User: The target is an archaeal ERCC4 domain-containing protein: MAKVIIDTRENKELVKELLKEEIEVETKQLDIADFIIQTKTLDGREQSVGIERKTMQDLLNSIIDKRLLNQAILLKQNFDVPLIIIEGDDNIYALRDFHPNSIRGIISTIAVDFQIPIIHTQSYRDTVKYIALIARRLEKPRSPLSLLPKRTPLTLKEKQICIIESLPGIGPTIARSLLKEFKTIKGIVNATEEELQEVEKIGKIKAKELKKIFEELYEH

The starting design is a 93-residue minibinder: HESLEEKVARFKKLKAEFQARYEEAKKLPKDERIAAYQKIVAEIDVLLSEIGAAIKAMTPDQKGLREQALNLFLWFSDLQMAAAAWVEKALNQ

This is the structural model for those sequences.
Amino acid sequence: MAKVIIDTRENKELVKELLKEEIEVETKQLDIADFIIQTKTLDGREQSVGIERKTMQDLLNSIIDKRLLNQAILLKQNFDVPLIIIEGDDNIYALRDFHPNSIRGIISTIAVDFQIPIIHTQSYRDTVKYIALIARRLEKPRSPLSLLPKRTPLTLKEKQICIIESLPGIGPTIARSLLKEFKTIKGIVNATEEELQEVEKIGKIKAKELKKIFEELYEH
Amino acid sequence: HESLEEKVARFKKLKAEFQARYEEAKKLPKDERIAAYQKIVAEIDVLLSEIGAAIKAMTPDQKGLREQALNLFLWFSDLQMAAAAWVEKALNQ
Repeated sequence: MAKVIIDTRENKELVKELLKEEIEVETKQLDIADFIIQTKTLDGREQSVGIERKTMQDLLNSIIDKRLLNQAILLKQNFDVPLIIIEGDDNIYALRDFHPNSIRGIISTIAVDFQIPIIHTQSYRDTVKYIALIARRLEKPRSPLSLLPKRTPLTLKEKQICIIESLPGIGPTIARSLLKEFKTIKGIVNATEEELQEVEKIGKIKAKELKKIFEELYEH
Repeated sequence: HESLEEKVARFKKLKAEFQARYEEAKKLPKDERIAAYQKIVAEIDVLLSEIGAAIKAMTPDQKGLREQALNLFLWFSDLQMAAAAWVEKALNQ
């Protein structure tokens, strides 16, 4: 069953509505995010969705208090999938103190420059429906690249996989098979053409290309 | 010494200057652009505190001036966030 971790300071009515969904709910004091959804990739690596819930007034307050920048950075640094939910049916463009383009600019910067997905919801009940749906959708193991490319700091295992994936003709499955067989990047580099061919989907041509990459002198 | 109206006029002038600095930094090599944007982010942080103080000093009958200052605050906040996001991406490549 899908699991959602909720910050203890969240709206109690929202928590009551979320408990009515067919998901596991745990309440915990969180330093970052309002909701966390934990999942695993197909290779068993843990992956997290961090959700910040903001009313439009909360968004504007975080800008004025100079908190939004740090919140965006922390959300992106601490979760594989950062997500902001902007909750409420308020017409953000009718806010009297702000020019509409100023609001559009900030929303665009979050979405485009920080690459943090934004979901608008109409109410806390709508927010519950979105959170529950996301949690159930992530219940099965998924690819680490399911929605957006992740570009934040990687674990050592993830770094090793990314390095091997950068090799020509080497996709995620073959990269994991190489690391599983040879244990280290050094082991892969030192393997013979014949040893590399013992990995499924690595034929003679691909093994030869890999050895060429590993052994040819770097020209200035 | 500087009136609230004079402060807002100065903030408008700074808007053009920071926009130009942001755009010119795009022509720099990666490491120099990182440094230029980090400097812009730091300078805007100080400026936002100054704009915020000016807004707090305004009276209710200065609604038009207050709206101008609030929109300048948002504009500088947006530029700061864009520069910081670029730096974050550049450092993780």

Where does it sit on the target?

Advisor: Its third helix lies across a largely helical surface, where the target's hydrophobic Ile63, Ile64, Leu68, Leu69, Phe98, Ile106 and Phe114 mix with polar residues such as Asp97, Ser102 and Thr109. Its second helix meets Lys66 in a target loop. All structures and binding outcomes here are computed predictions, not measurements.

User: Each trial is compared with the template, the best design so far. What does changing the binder's alanine 85 to arginine do?

Advisor: It gives a predicted loss, so the template is unchanged. Ala85, on helix 3, rests against the target's Asp113 and Phe114. The variant cannot be placed reliably. Arginine could in principle pair with aspartate, but it may be too bulky here.

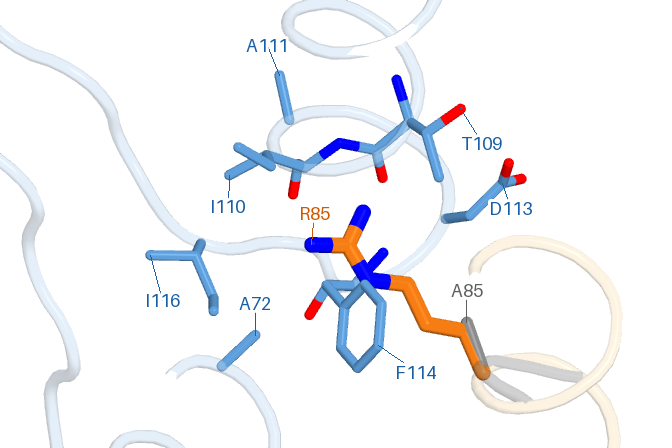
Alanine 85 to arginine, overlaid on the template's pose, with the old side chain gray, the new one orange and target residues, including Asp113 and Phe114, blue. Each close-up shows one of several predicted models, with close polar atoms joined by dashes; the text counts only contacts that most of the models share.

User: What about glutamine 80 to alanine?

Advisor: That scores below the template and is dropped. Gln80, also on helix 3, leans against the target's Leu69, and the variant's placement is uncertain. A polar side chain can still pack through its methylene groups, which alanine's methyl probably cannot replace.

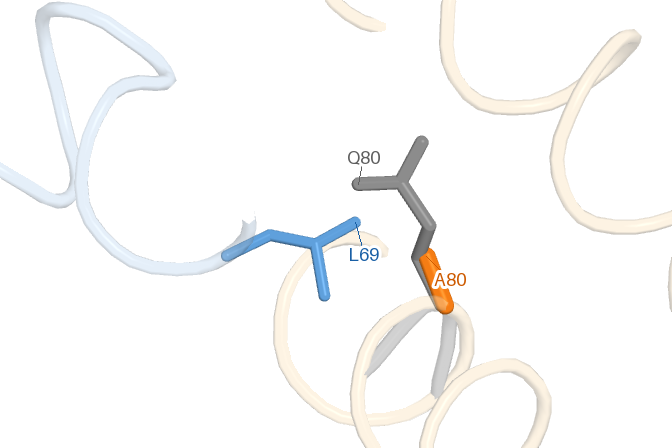
Glutamine 80 to alanine, overlaid on the template's pose beside the target's Leu69.

User: And alanine 82 to lysine?

Advisor: This is a large predicted gain, and the variant becomes the template. From helix 3, Ala82 only grazes the target's Thr109 and Asp113, whereas lysine settles against Thr109. The longer reach seems to outweigh a lost contact between the binder's Asp78 and the target's Gly105.

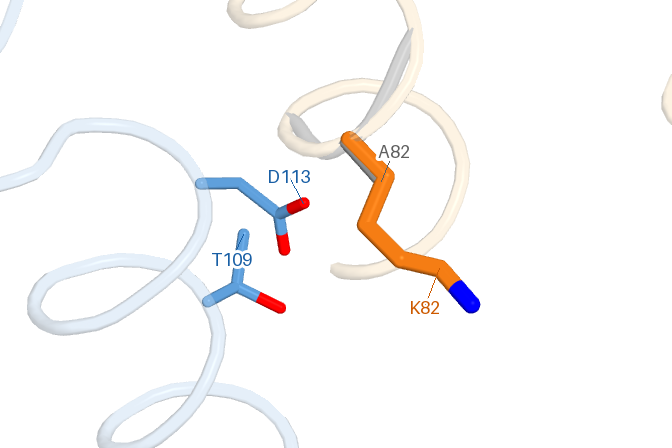
Alanine 82 to lysine, with the target's Thr109 and Asp113.

User: How does lysine 82 to threonine compare?

Advisor: It is expected to be a much weaker binder, so Lys82 stays. Threonine gives up the packing against the target's Thr109 and, like alanine, hardly reaches that residue or Asp113. This suggests that length matters here.

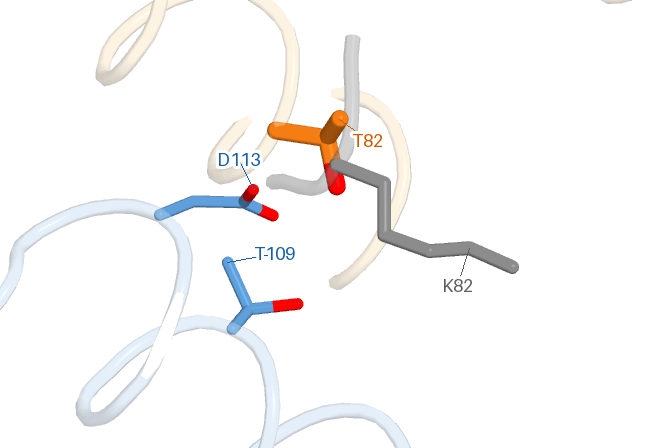
Lysine 82 to threonine, beside the target's Thr109 and Asp113.

User: What happens with glutamate 67 to histidine?

Advisor: Predicted binding is essentially unchanged, and the edit is not kept. Glu67, on helix 3, sits near the target's Asp97, another negative charge. Histidine removes that pairing, hydrogen-bonds to the backbone of Asp97 and touches the target's Phe98. These contacts look favorable, so they do not explain the lack of a gain.

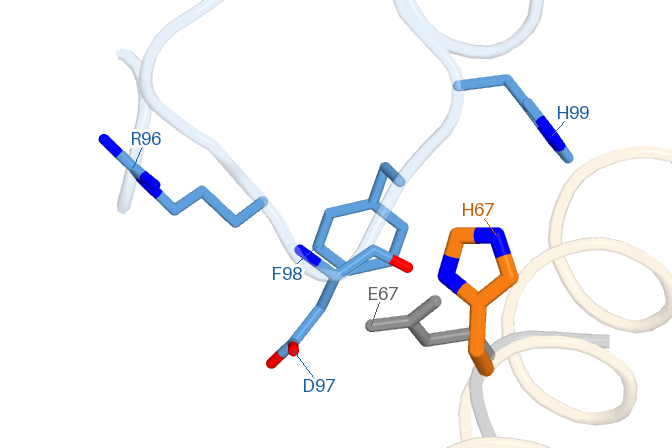
Glutamate 67 to histidine, with the target's Asp97, Phe98 and His99.

User: And lysine 82 to leucine?

Advisor: It scores about level with the template, which keeps lysine. Leucine preserves the contact with the target's Thr109 and adds Asp113, while the binder's Glu67 is no longer close to the target's Asp97. Since an uncharged residue does as well, position 82 appears to need reach more than positive charge.

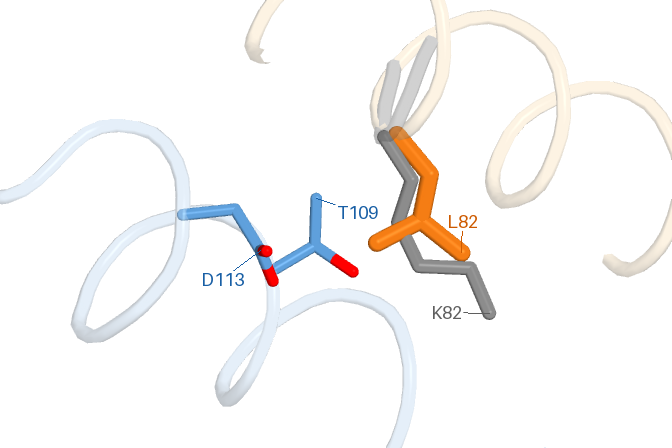
Lysine 82 to leucine, next to the target's Thr109 and Asp113.

User: What does leucine 48 to phenylalanine do?

Advisor: It brings a large predicted loss, so leucine remains. Leu48, on helix 2, lies against the target's Lys66, which the binder also holds through a salt bridge from Asp45 and a hydrogen bond from Ser49. The variant has no dependable modeled position. A rigid ring may not fit into that arrangement around the lysine.

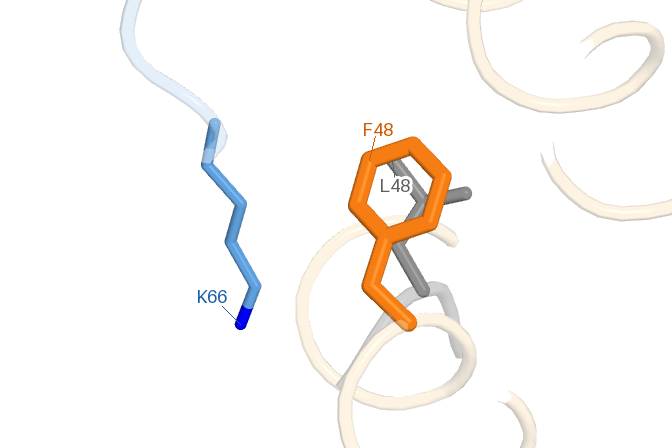
Leucine 48 to phenylalanine, beside the target's Lys66.

User: How about lysine 63 to glutamine?

Advisor: The prediction hardly moves, and the template stands. The binder's Lys63, on helix 3, is near the target's Arg96, which is also positive. Glutamine removes that charge and just brushes the target's Asp97, which is no longer close to the binder's Glu67. Relieving these repulsions seems to be worth little, perhaps because water already screens them.

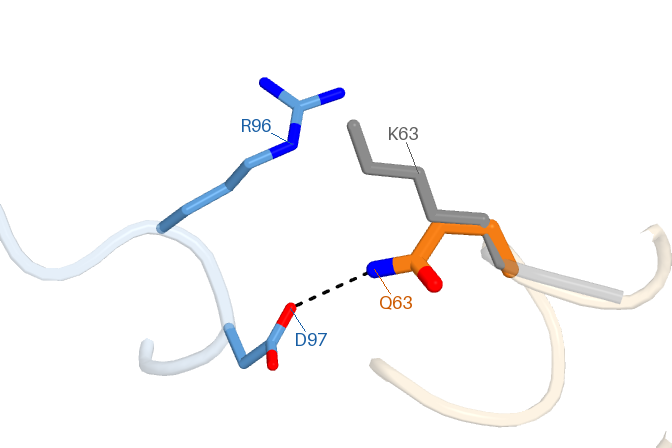
Lysine 63 to glutamine, with the target's Arg96 and Asp97.

User: What comes of glutamate 67 to tyrosine?

Advisor: This variant scores above the template and replaces it. Where glutamate put a like charge near the target's Asp97, tyrosine lies along Asp97, Phe98 and His99. Histidine also removed the negative charge without a gain, so the benefit probably comes from the larger ring covering more of the loop.

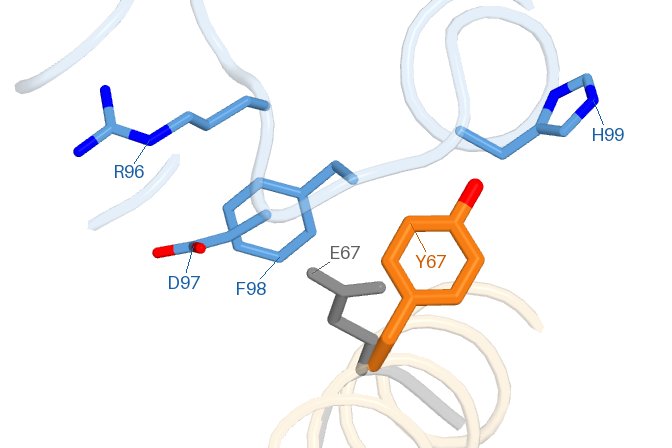
Glutamate 67 to tyrosine, alongside the target's Asp97, Phe98 and His99.

User: And leucine 74 to phenylalanine?

Advisor: The result is expected to be a much stronger binder, and it becomes the template. Leu74, on helix 3, contacts the target's Ile63, Phe98, Ser102 and Ile106. Phenylalanine keeps those and also reaches Leu60, Ile64 and Ile103. The broad ring appears to fill a hydrophobic pocket that leucine leaves partly empty.

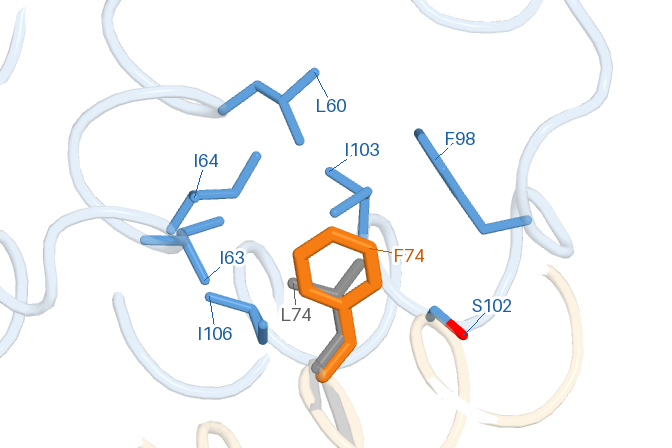
Leucine 74 to phenylalanine, among the target's Leu60, Ile63, Ile64, Phe98, Ile103 and Ile106.

User: How does phenylalanine 73 to glutamine fare?

Advisor: It scores far below the template and is set aside. Phe73, on helix 3, covers the target's Ile63 and Ile64. With glutamine, the way the binder docks becomes uncertain. Isoleucine side chains offer an amide no hydrogen bonds, so this patch likely needs a nonpolar partner.

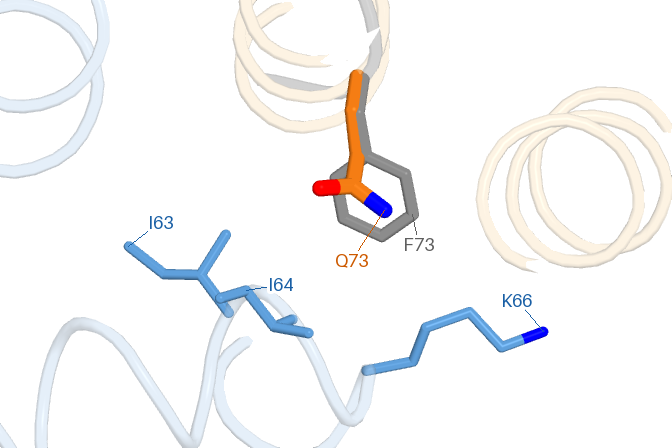
Phenylalanine 73 to glutamine, overlaid on the template's pose by the target's Ile63, Ile64 and Lys66.

User: What about methionine 81 to lysine?

Advisor: A large loss is predicted, so methionine stays. From helix 3, Met81 nestles among the target's Leu68, Leu69 and Phe114. The variant yields no trustworthy complex. Lysine is similarly long and flexible, but placing its charge among those hydrophobic side chains is probably costly.

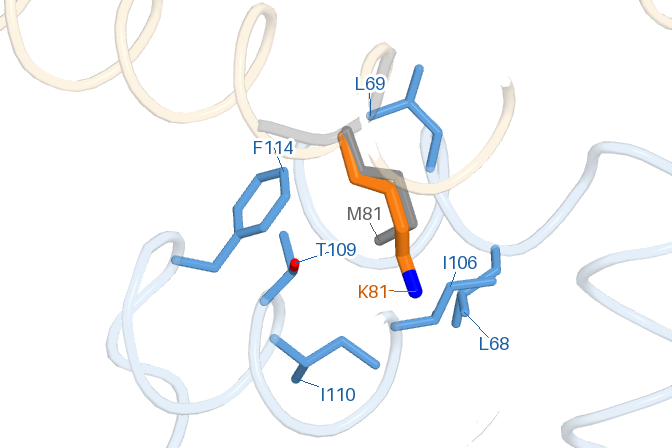
Methionine 81 to lysine, overlaid on the template's pose among the target's Leu68, Leu69 and Phe114.

User: And phenylalanine 74 to isoleucine?

Advisor: That is expected to be a far weaker binder, and the template keeps Phe74. Isoleucine still meets the target's Phe98, Ser102 and Ile106, but loses Leu60, Ile63, Ile64 and Ile103. Added packing between the binder's Asn71 and the target's His99 does not compensate. Taken with leucine, this suggests that the pocket needs the ring's size and shape as well as its hydrophobicity.

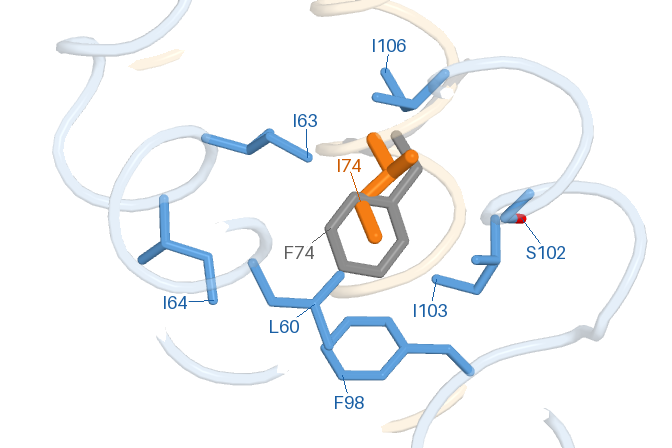
Phenylalanine 74 to isoleucine, with the target's Leu60, Ile63, Ile64, Phe98, Ile103 and Ile106.

User: What does aspartate 78 to valine do?

Advisor: It gives a predicted loss and is not carried forward. Asp78, on helix 3, touches the target's Ile106 and hydrogen-bonds to Thr109. Valine sits against Gly105 and Ile106 but cannot make that bond. The binder's Phe74 also loses contact with Ile106, and its Lys82 with Thr109, so the cost may combine the missing bond with poorer packing nearby.

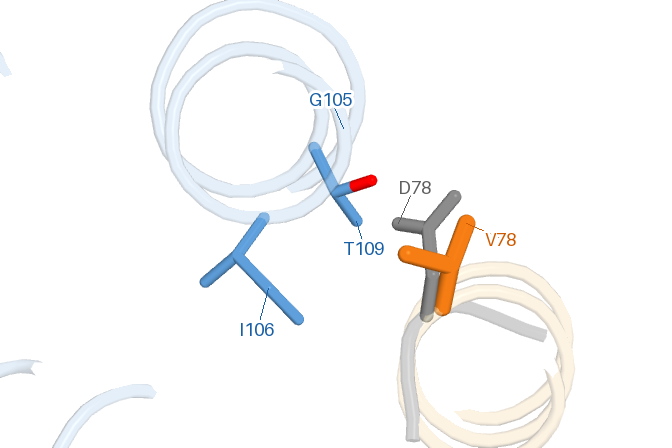
Aspartate 78 to valine, beside the target's Gly105, Ile106 and Thr109.

User: And asparagine 71 to serine?

Advisor: This one scores far below the template, so asparagine is retained. Asn71, on helix 3, rests on the target's Phe98 and hydrogen-bonds to Ser102 and the backbone of His99. Serine makes only glancing contact with His99 and Ser102. Although polar, it is apparently too short to bridge them.

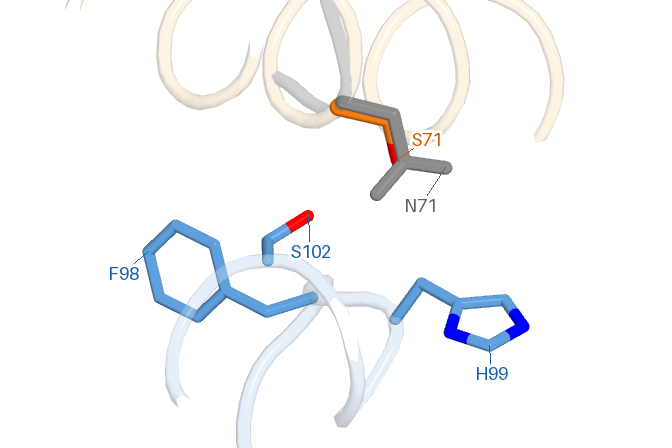
Asparagine 71 to serine, with the target's Phe98, His99 and Ser102.

User: Which design ranks best overall?

Advisor: The one combining alanine 82 to lysine, glutamate 67 to tyrosine and leucine 74 to phenylalanine. It is expected to be a much stronger binder than the start, and its interface is modeled with confidence.

Its sequence is: HESLEEKVARFKKLKAEFQARYEEAKKLPKDERIAAYQKIVAEIDVLLSEIGAAIKAMTPDQKGLRYQALNLFFWFSDLQMKAAAWVEKALNQ

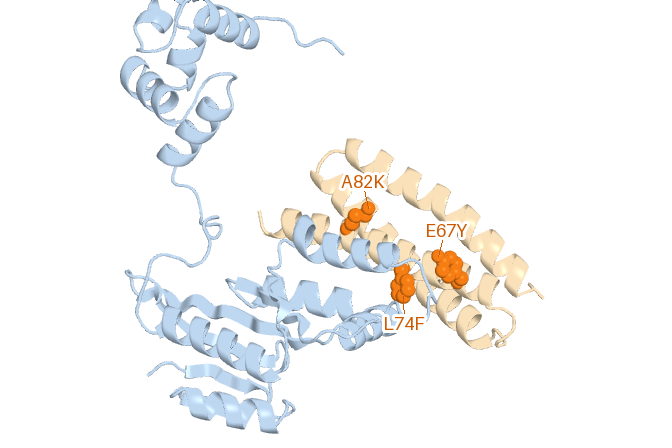
The whole final complex, with the target pale blue, the binder pale orange and the changed side chains Tyr67, Phe74 and Lys82 as orange spheres.

User: What does this target want from a binder?

Advisor: The predictions favor a hydrophobic center on helix 3: phenylalanine at 74 for the pocket between the target's Leu60, Phe98 and Ile106, Phe73 over its Ile63 and Ile64, and Met81 against its Leu68, Leu69 and Phe114. Around that center they favor well-placed hydrogen bonds from the binder's Asn71 and Asp78, tyrosine at 67 along the target's loop, and side chains with enough reach at 80 and 82, where lysine and leucine do about equally well at the latter. On helix 2, Asp45, Leu48 and Ser49 hold the target's Lys66.

They disfavor polar or charged replacements at 73 and 81, smaller aliphatic residues at 74, short side chains at 71, 80 and 82, and giving up the hydrogen bond at 78. Extra bulk seems to help only where there is room, since phenylalanine at 48 and arginine at 85 are both predicted losses.